# Designing a nanobody against a single-stranded DNA-binding protein

How can one binder satisfy a surface that mixes exposed hydrophobic side chains with charges of both signs? That is the problem posed by this site on a single-stranded DNA-binding protein from Azonexaceae, where tyrosines, isoleucines and a proline lie among arginines and acidic residues.

Target sequence: MLKVSVETEVIDLKTGISAKTGKPYNIREQEAWMYGYGRDGQPQKHPQKIKLTLDDEQEKGYPVGQYILDPASIYVDRFGQVAIRARLRVPAAAVPAQPKAA

Starting nanobody: EVQLQASGGGFVQPGGSLRLSCAASGYTISGRNMGWFRQAPGKEREFVSAILNPGGDKTYYADSVKGRFTISRDNSKNTVYLQMNSLRAEDTATYYCAPYRYSPDDDDDDEYYYWGQGTQVTVSS

Folding the sequences together gives this model.
Amino acid sequence: MLKVSVETEVIDLKTGISAKTGKPYNIREQEAWMYGYGRDGQPQKHPQKIKLTLDDEQEKGYPVGQYILDPASIYVDRFGQVAIRARLRVPAAAVPAQPKAA
Amino acid sequence: EVQLQASGGGFVQPGGSLRLSCAASGYTISGRNMGWFRQAPGKEREFVSAILNPGGDKTYYADSVKGRFTISRDNSKNTVYLQMNSLRAEDTATYYCAPYRYSPDDDDDDEYYYWGQGTQVTVSS
């Protein structure tokens, strides 16, 4: 549903130790562009820049291409609250809907 | 299902040593960041040590354990270790292992962690 465009394969590596918490970090980030919706429910005219934090197993990040925000980006945290970690998937091919009897 | 089984805890006198193990199943640790955390009764869970993958396993330690604890892993056994030397009463806690994911831009660590069962370490004279 939410369209995301990846325009570059550049990965920004952020490493260090947080001055606030003392915890180490090693983050690979990739820029992408998300086509969101306004408060009226209408598609926004221009995409907004987002930063994707890559999973450890993603050696090269996302290839340049067109994606959607993966529904698996949304999960329930240990406190029962909805949380988001952005992940992309390639849109399913336009396969005619196979009815799943509800 | 992901399971992280921490073991090797026990009762030890100050100055003693213990080696903790964390065997993972349903989750491959090779190429991934892993960490040890601990929680004493009535306290928040705190960072102890991490082993981060980029550039070949770099190790990190909280100031309170630096020089006394050593994190390592054996990818062939899918297991992370914590060697604890020169133990002190303040090290008494339940120790947990988990995939390590932390971002300085994130105000909390509500990323979904699978903490598993911890192992109790008690340091008392």
């Amino acid at each position: 549903m939410l369209k995301v465009s990846v325009e570059t394969e550049v990965i920004d590596l952020k490493t260090g130790i947080s001055a606030k918490t003392g915890k180490p970090y090693n983050i690979r980030e990739q820029e992408a562009w998300m086509y969101g919706y306004g408060r009226d429910g209408q598609p926004q005219k221009h995409p907004q820049k987002i930063k994707l934090t890559l999973d450890d197993e993603q050696e090269k990040g996302y290839p340049v291409g067109q994606y959607i925000l993966d529904p698996a980006s949304i999960y329930v945290d240990r406190f029962g609250q909805v949380a988001i970690r952005a992940r992309l998937r390639v849109p399913a091919a336009a396969v005619p809907a196979q009815p799943k009897a509800a | 299902e992901v399971q992280l089984q921490a073991s090797g805890g026990g009762f030890v006198q100050p100055g003693g040593s213990l080696r903790l193990s964390c065997a993972a199943s349903g989750y491959t640790i090779s190429g991934r960041n892993m960490g040890w955390f601990r929680q004493a009764p009535g306290k928040e869970r705190e960072f102890v040590s991490a082993i981060l993958n980029p550039g070949g396993d770099k190790t990190y330690y909280a100031d309170s354990v630096k020089g006394r604890f050593t994190i390592s892993r054996d990818n062939s056994k899918n297991t992370v270790y914590l060697q604890m030397n020169s133990l002190r009463a303040e090290d008494t806690a339940t120790y947990y292992c988990a995939p390590y994911r932390y971002s300085p831009d994130d105000d909390d660590d509500d990323e979904y962690y699978y903490w598993g069962q911890g192992t109790q370490v008690t340091v008392s004279s």

Nothing here is measured: every structure is a prediction, and every effect on binding comes from assessing the modelled interface. Numbering runs sequentially along each chain. Residues belong to the nanobody unless marked as the target's. Each mutant is built on, and compared with, the best design so far, called the reference.

1. What do G31->P, L52->I and Y102->D do together? G31 in CDR1 has no steady contact, L52 in CDR2 rests on target P24, Y25 and N26, and Y102 in CDR3 lies against target S18, T21, K23 and Y25, hydrogen-bonding to the first two. The mutant underperforms in silico. It has no reliable pose, so any explanation is tentative, but aspartate could hardly cover the surface that the tyrosine ring does.

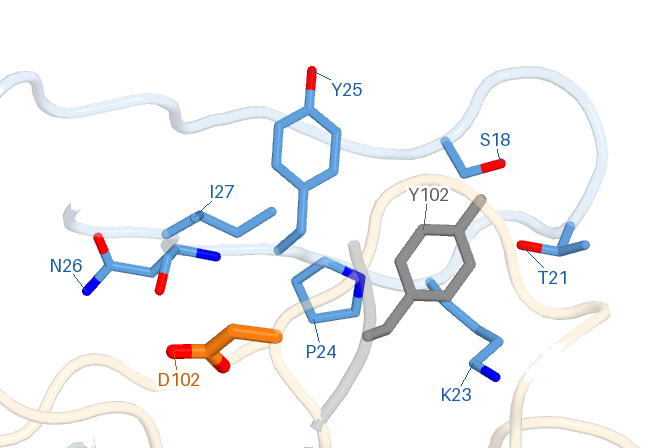
Y102->D near target S18, T21, K23 and Y25, with the old side chain gray, the new one orange and target residues blue. These views use one predicted model apiece and draw its polar contacts as dashes; some don't hold up in repeat predictions, and the text doesn't count them.

2. How does CDR3 respond to P104->Y and E111->Y? P104 sits against target Y25 and I27, while E111 hydrogen-bonds to target Y75. The pair is predicted to diminish binding, and the model cannot place the nanobody with confidence. Proline restricts the backbone, so replacing it may loosen the loop as well as alter its fit.

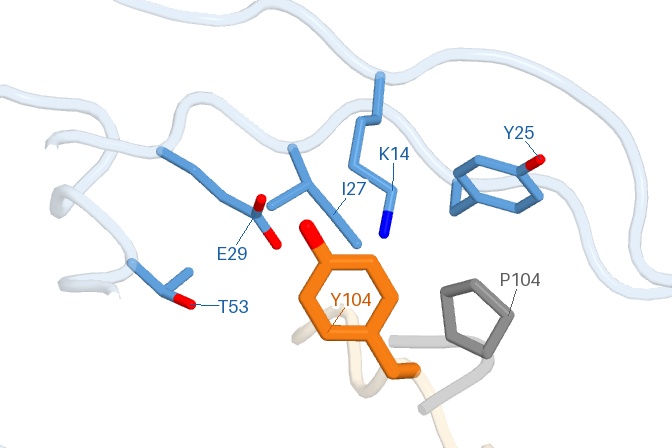
P104->Y, overlaid on the reference pose, near target Y25 and I27.

3. What follows from L52->H, S103->Y and D110->L? L52 lies on target P24, Y25 and N26. In CDR3, S103 grazes target I27, and D110 sits near the like charge of target D77. This mutant ranks worse, again without a dependable pose. Any relief of charge repulsion is apparently outweighed, though the cause is unresolved.

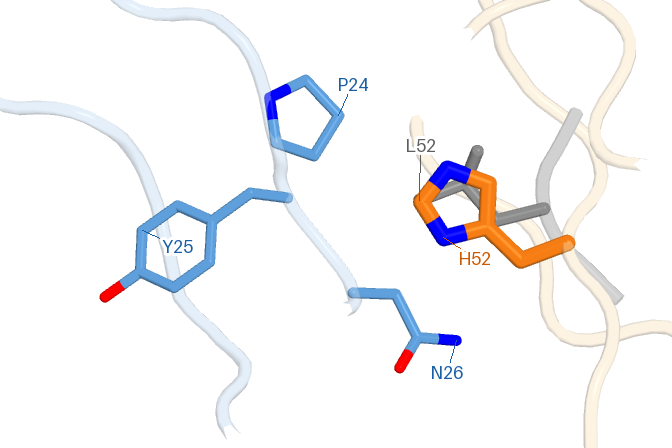
L52->H beside target P24, Y25 and N26.

4. How do P54->V, D106->Y and D110->Y fare? P54 in CDR2 only brushes target N26, D106 in CDR3 has no lasting partner, and D110 is close to target D77. The mutant outperforms the start in silico and becomes the reference. V54 now packs against target N26, Y106 against target R85 and Y110 against target Y75. N33 gains hydrogen bonds to target N26, and R101 no longer crowds the like charge of target R85. Added packing and less repulsion probably both help, but no mutation can be credited alone.

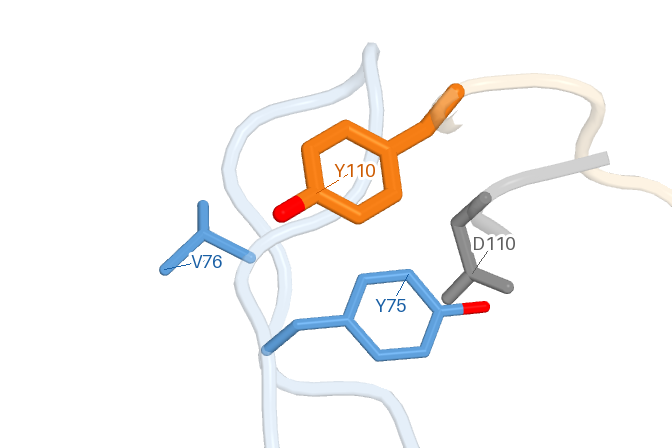
D110->Y beside target Y75 and V76.

5. What is the effect of S103->W with Y110->L? S103 now touches target I27, and Y110 leans on target Y75. The combination is predicted to destabilize the complex. W103 reaches target I27, T53 and R85, but L110 leaves target Y75 and only skims target R78, while N33 loses its bond to the backbone of target N26. The tryptophan's wider reach seems not to repay those losses.

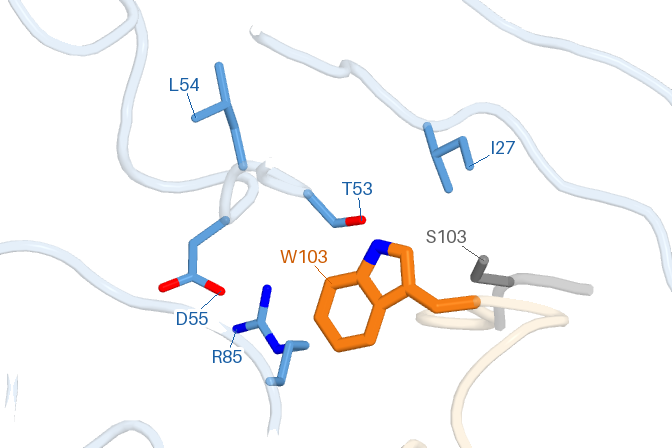
S103->W among target I27, T53 and R85.

6. Where do R32->K, N33->D and S103->H lead? In CDR1, R32 now makes only glancing contact with target D56 and E57, and N33 hydrogen-bonds to target N26. S103 touches target I27. The set is predicted to be advantageous, and all three mutations are carried forward. K32 rests on target D56, D33 keeps a hydrogen bond to target N26, and H103 packs against target I27 and T53, hydrogen-bonding to the latter. Y27 also settles on target D56 and E57, although Y110 leaves target Y75. Histidine may suit this spot by combining a compact ring with polar nitrogens.

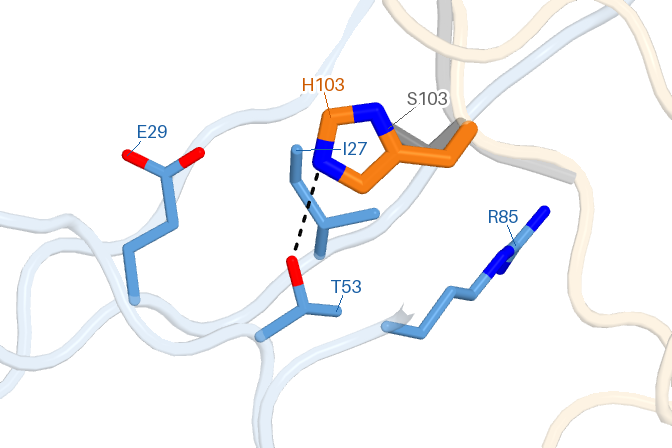
S103->H near target I27, E29, T53 and R85.

7. What happens with Y27->H, P99->K and P104->I? Y27 in CDR1 hydrogen-bonds to target D56 and lies against it and target E57. P99 in CDR3 grazes target D56, and P104 sits on target Y25 and I27. The mutant ranks far worse, and its pose shifts. H27 has no steady partner, K99 adds nothing, I104 scarcely meets its neighbours, and H103 loses its hydrogen bond. A new salt bridge from K32 to target E59 does not compensate. Removing two prolines may reshape CDR3.

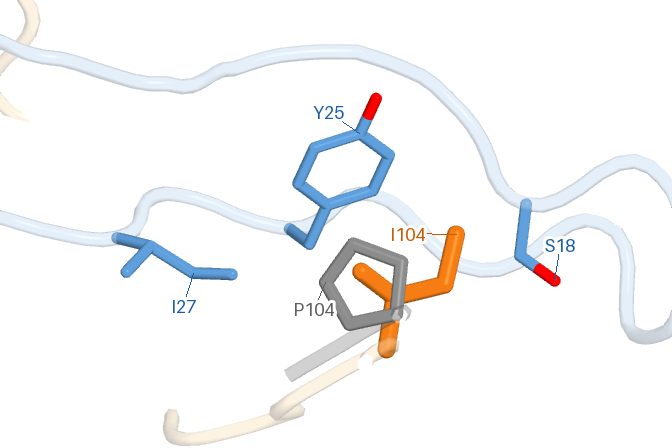
P104->I near target S18, Y25 and I27.

8. How does the complex take Y100->F and Y106->V? Y100 in CDR3 packs against target P24 and hydrogen-bonds to its backbone, while Y106 rests on target R85. The pair is predicted to be damaging. F100 preserves the packing but lacks the hydroxyl for the bond, and V106 makes no steady contact. Either loss could matter, and a new salt bridge from D105 to target K14 does not offset them.

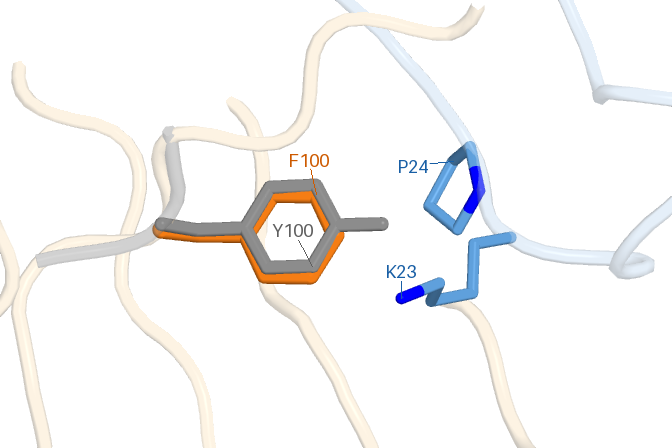
Y100->F beside target K23 and P24.

9. What comes of L52->K and Y106->Q? L52 covers target P24, and Y106 lies along target R85. Predicted binding is greatly diminished, and no trustworthy pose emerges. Both mutations trade a packing surface for a flexible polar chain, and lysine may be costly to bury against a proline.

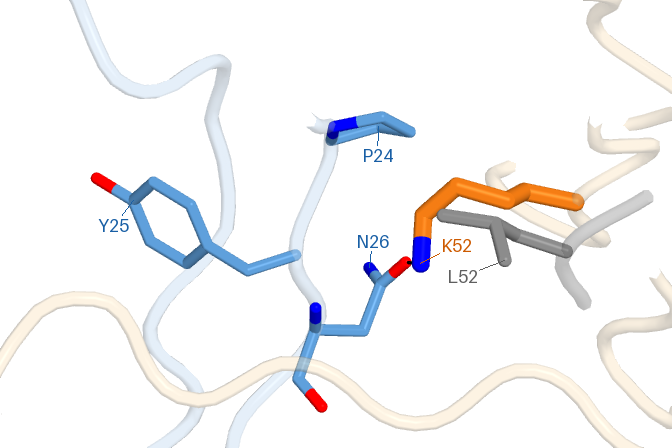
L52->K near target P24, Y25 and N26.

10. What about Y27->N with the reversions K32->R and H103->S? Y27 contacts target D56 and E57, K32 touches target D56, and H103 engages target I27 and T53. The mutant underperforms the reference in silico. N27 has no steady contact, R32 hardly reaches target D56, and S103 keeps only target I27. R101 also loses a salt bridge to target D55. The shorter side chains at 27 and 103 probably cannot span the same gaps.

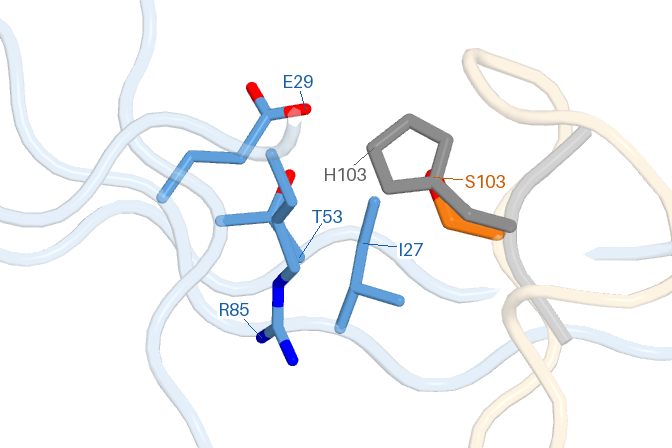
H103->S near target I27 and T53.

11. What do D109->P and E111->D do to CDR3? D109 has no stable partner, while E111 lies against the like-charged target D77 and hydrogen-bonds to the backbone of target R78. The pair is predicted to boost binding, giving a new reference. P109 packs against target Y75, and three aspartates form salt bridges: D107 with target R78, D108 with target R87 and D111 with target R85. R101 gives up its bridge to target D55. A stiffer loop may present its acids to these arginines more effectively, though the two mutations are not tested separately.

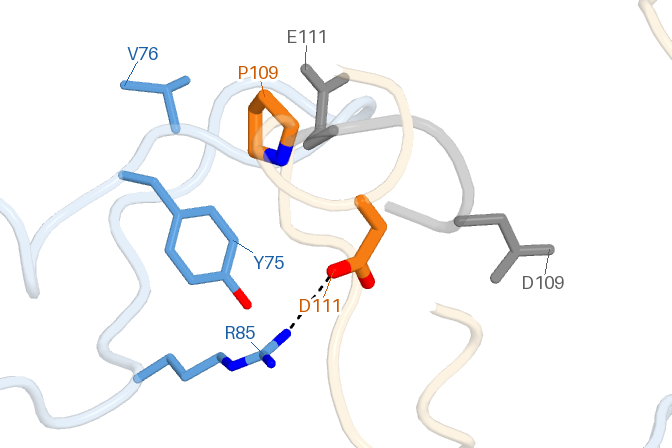
E111->D and D109->P near target Y75, V76 and R85.

12. How do D107->Y, P109->K and Y114->W compare? D107 forms a salt bridge and a backbone hydrogen bond with target R78, P109 rests on target Y75, and Y114 in CDR3 brushes target E57. The complex is predicted to be strongly destabilized. Y107 still contacts target R78 but cannot pair with its charge, K109 has no steady contact, and W114 adds nothing. D108 also loses its bridge to target R87. Making the loop less acidic beside these arginines is a plausible cause.

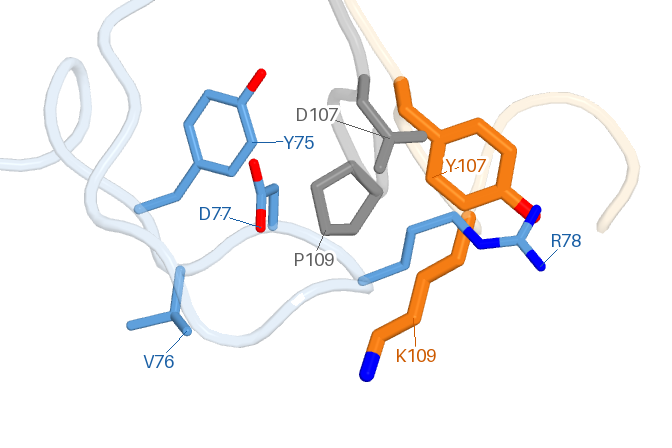
D107->Y and P109->K near target Y75, D77 and R78.

13. What results from L52->Q, Y106->E and D107->G? These positions contact target P24, R85 and R78, respectively. The mutant ranks much worse and sits in a shifted pose. Q52 still meets target P24, but framework F47 slips off it. E106 only grazes target T53 and R85, and G107 loses its partner. Opposite charge at 106 does not appear to replace a ring lying against arginine.

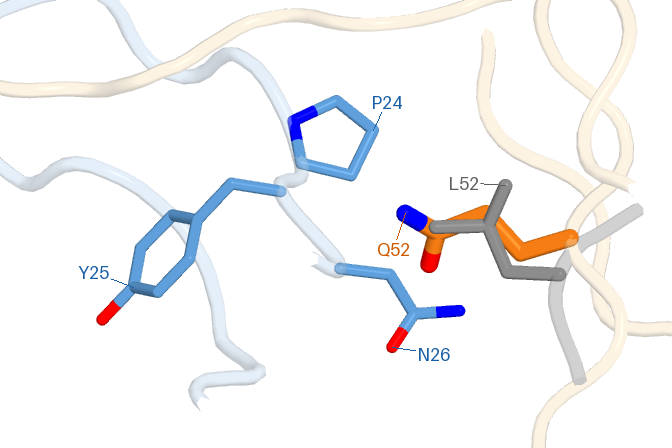
L52->Q beside target P24, Y25 and N26.

14. What is predicted for V54->Q, R101->K and P104->S? V54 packs against target T15 and N26, R101 in CDR3 forms salt bridges with target D56 and E57, and P104 sits on target Y25 and I27. The set is severely damaging in the model, which finds no convincing pose. Two nonpolar contacts turn polar, and lysine may bridge two acids less readily than arginine, but the effects cannot be separated.

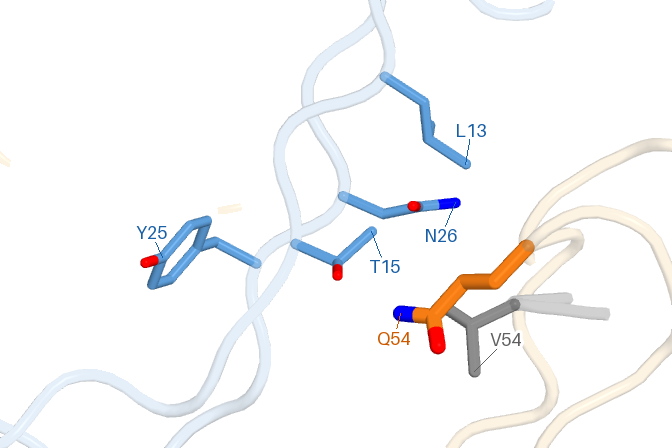
V54->Q near target L13, T15 and N26.

15. How do Y102->S, Y106->N and D107->R play out? Y102 lies against target S18, T21 and K23, Y106 against target R85, and D107 pairs with target R78. The mutant underperforms badly in silico and cannot be placed reliably. Losing two rings while setting a positive charge beside a target arginine is a likely explanation.

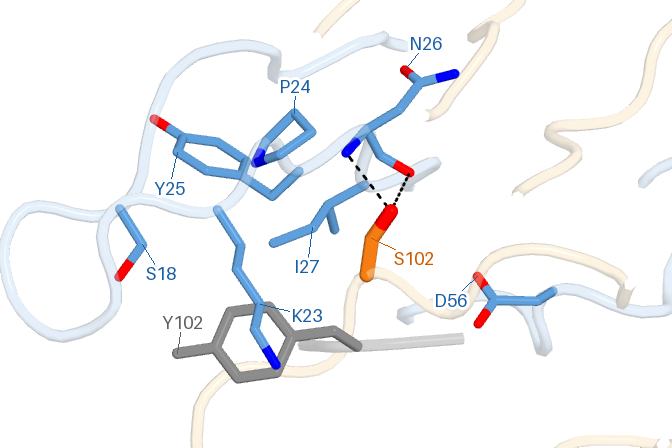
Y102->S near target S18, K23 and Y25.

16. What changes with Y106->G and Y114->A? Y106 rests on target R85, whereas Y114 has only a marginal contact with target E57. The pair is predicted to diminish binding sharply. Neither new residue keeps a steady contact, and D108 loses its packing on target Y75 and its bridge to target R87. Y106 may support the neighbouring acidic stretch, although Y114 could also have a structural role.

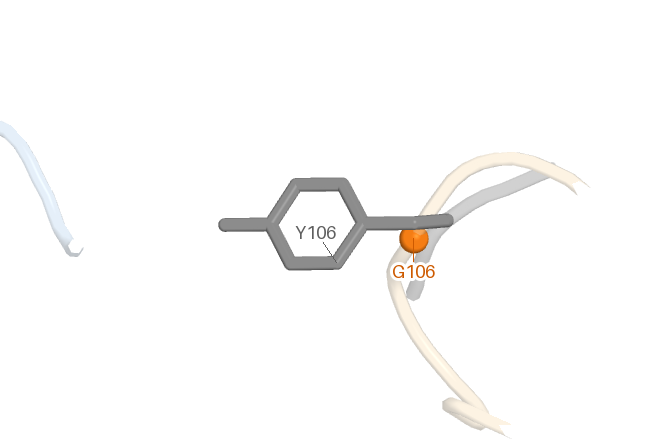
The site of Y106->G, with no target residue close enough to be drawn.

17. What do Y27->F, D33->L and D107->T bring? All three original residues make hydrogen bonds, to target D56, N26 and R78, respectively. The mutant ranks far below the reference, with no credible pose. Phenylalanine and leucine cannot form side-chain hydrogen bonds and threonine cannot form a salt bridge, so lost polar pairing is a reasonable suspect.

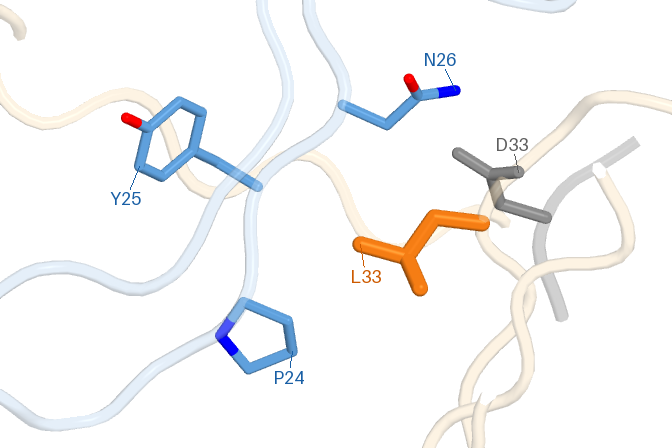
D33->L near target P24, Y25 and N26.

18. How does the design respond to D33->Q, L52->V and D108->W? D33 hydrogen-bonds to target N26 and L52 covers target P24. D108 packs against target Y75 and R85 and forms salt bridges with target R85 and R87. The mutations are predicted to be highly damaging. Q33 finds hydrogen bonds to target N26 and D56, but V52 leaves target P24, and W108 packs against target T53 and R85 without any charge pairing. The bridges from R101 to target D56 and D111 to target R85 also disappear. These losses probably outweigh the new contacts.

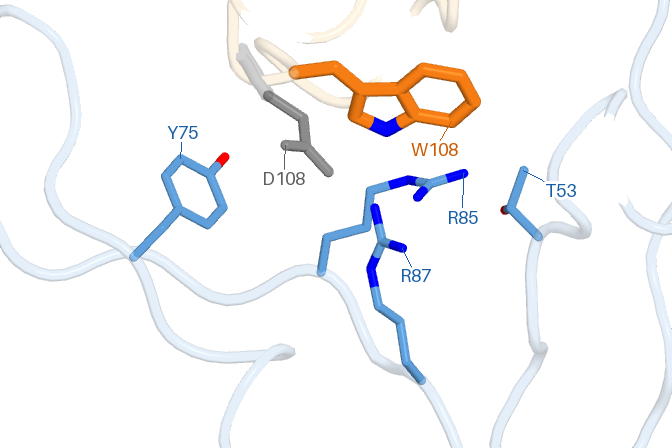
D108->W among target T53, Y75, R85 and R87.

The best design overall is mutant 11, which carries R32->K, N33->D, P54->V, S103->H, D106->Y, D109->P, D110->Y and E111->D. It ranks far better than the start, and its predicted interface is moderately confident.

Final nanobody: EVQLQASGGGFVQPGGSLRLSCAASGYTISGKDMGWFRQAPGKEREFVSAILNVGGDKTYYADSVKGRFTISRDNSKNTVYLQMNSLRAEDTATYYCAPYRYHPDYDDPYDYYYWGQGTQVTVSS

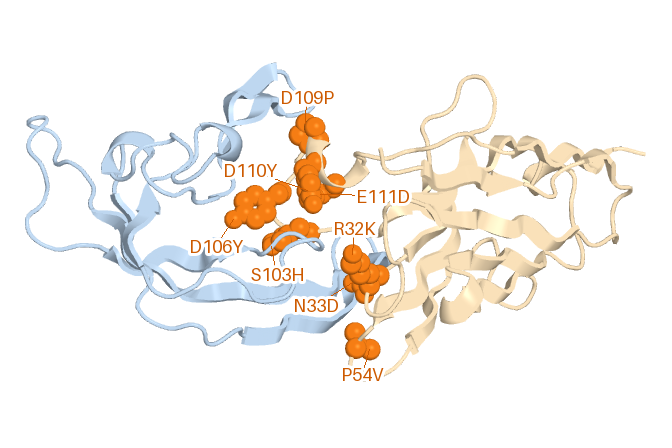
The whole final complex, with the target pale blue, the nanobody pale orange and the side chains that differ from the start as orange spheres.

What does this target want from a binder? Since the mutations come in groups, the lesson for any single position is an inference.

Around target P24, Y25 and I27, the predictions favor close packing by L52, Y100, Y102 and P104, supported by framework F47 and Y60. Target N26 is met by a hydrogen bond from D33 and by the small hydrophobic V54. At 103 the predictions favor histidine, which both packs and hydrogen-bonds to target T53.

Facing target R78, R85 and R87, they favor aspartates at 107, 108 and 111, with tyrosine at 106 against target R85 and proline at 109 against target Y75. Facing target D56 and E57, they favor the positive charge of R101 and hydrogen bonds from Y27 and Y110.

The predictions argue against replacing L52 or P104, removing the rings at 102 and 106, and stripping the hydroxyls from Y27 and Y100. They also disfavor trading the paired aspartates for bulky groups or bringing positive charge toward the target's arginines.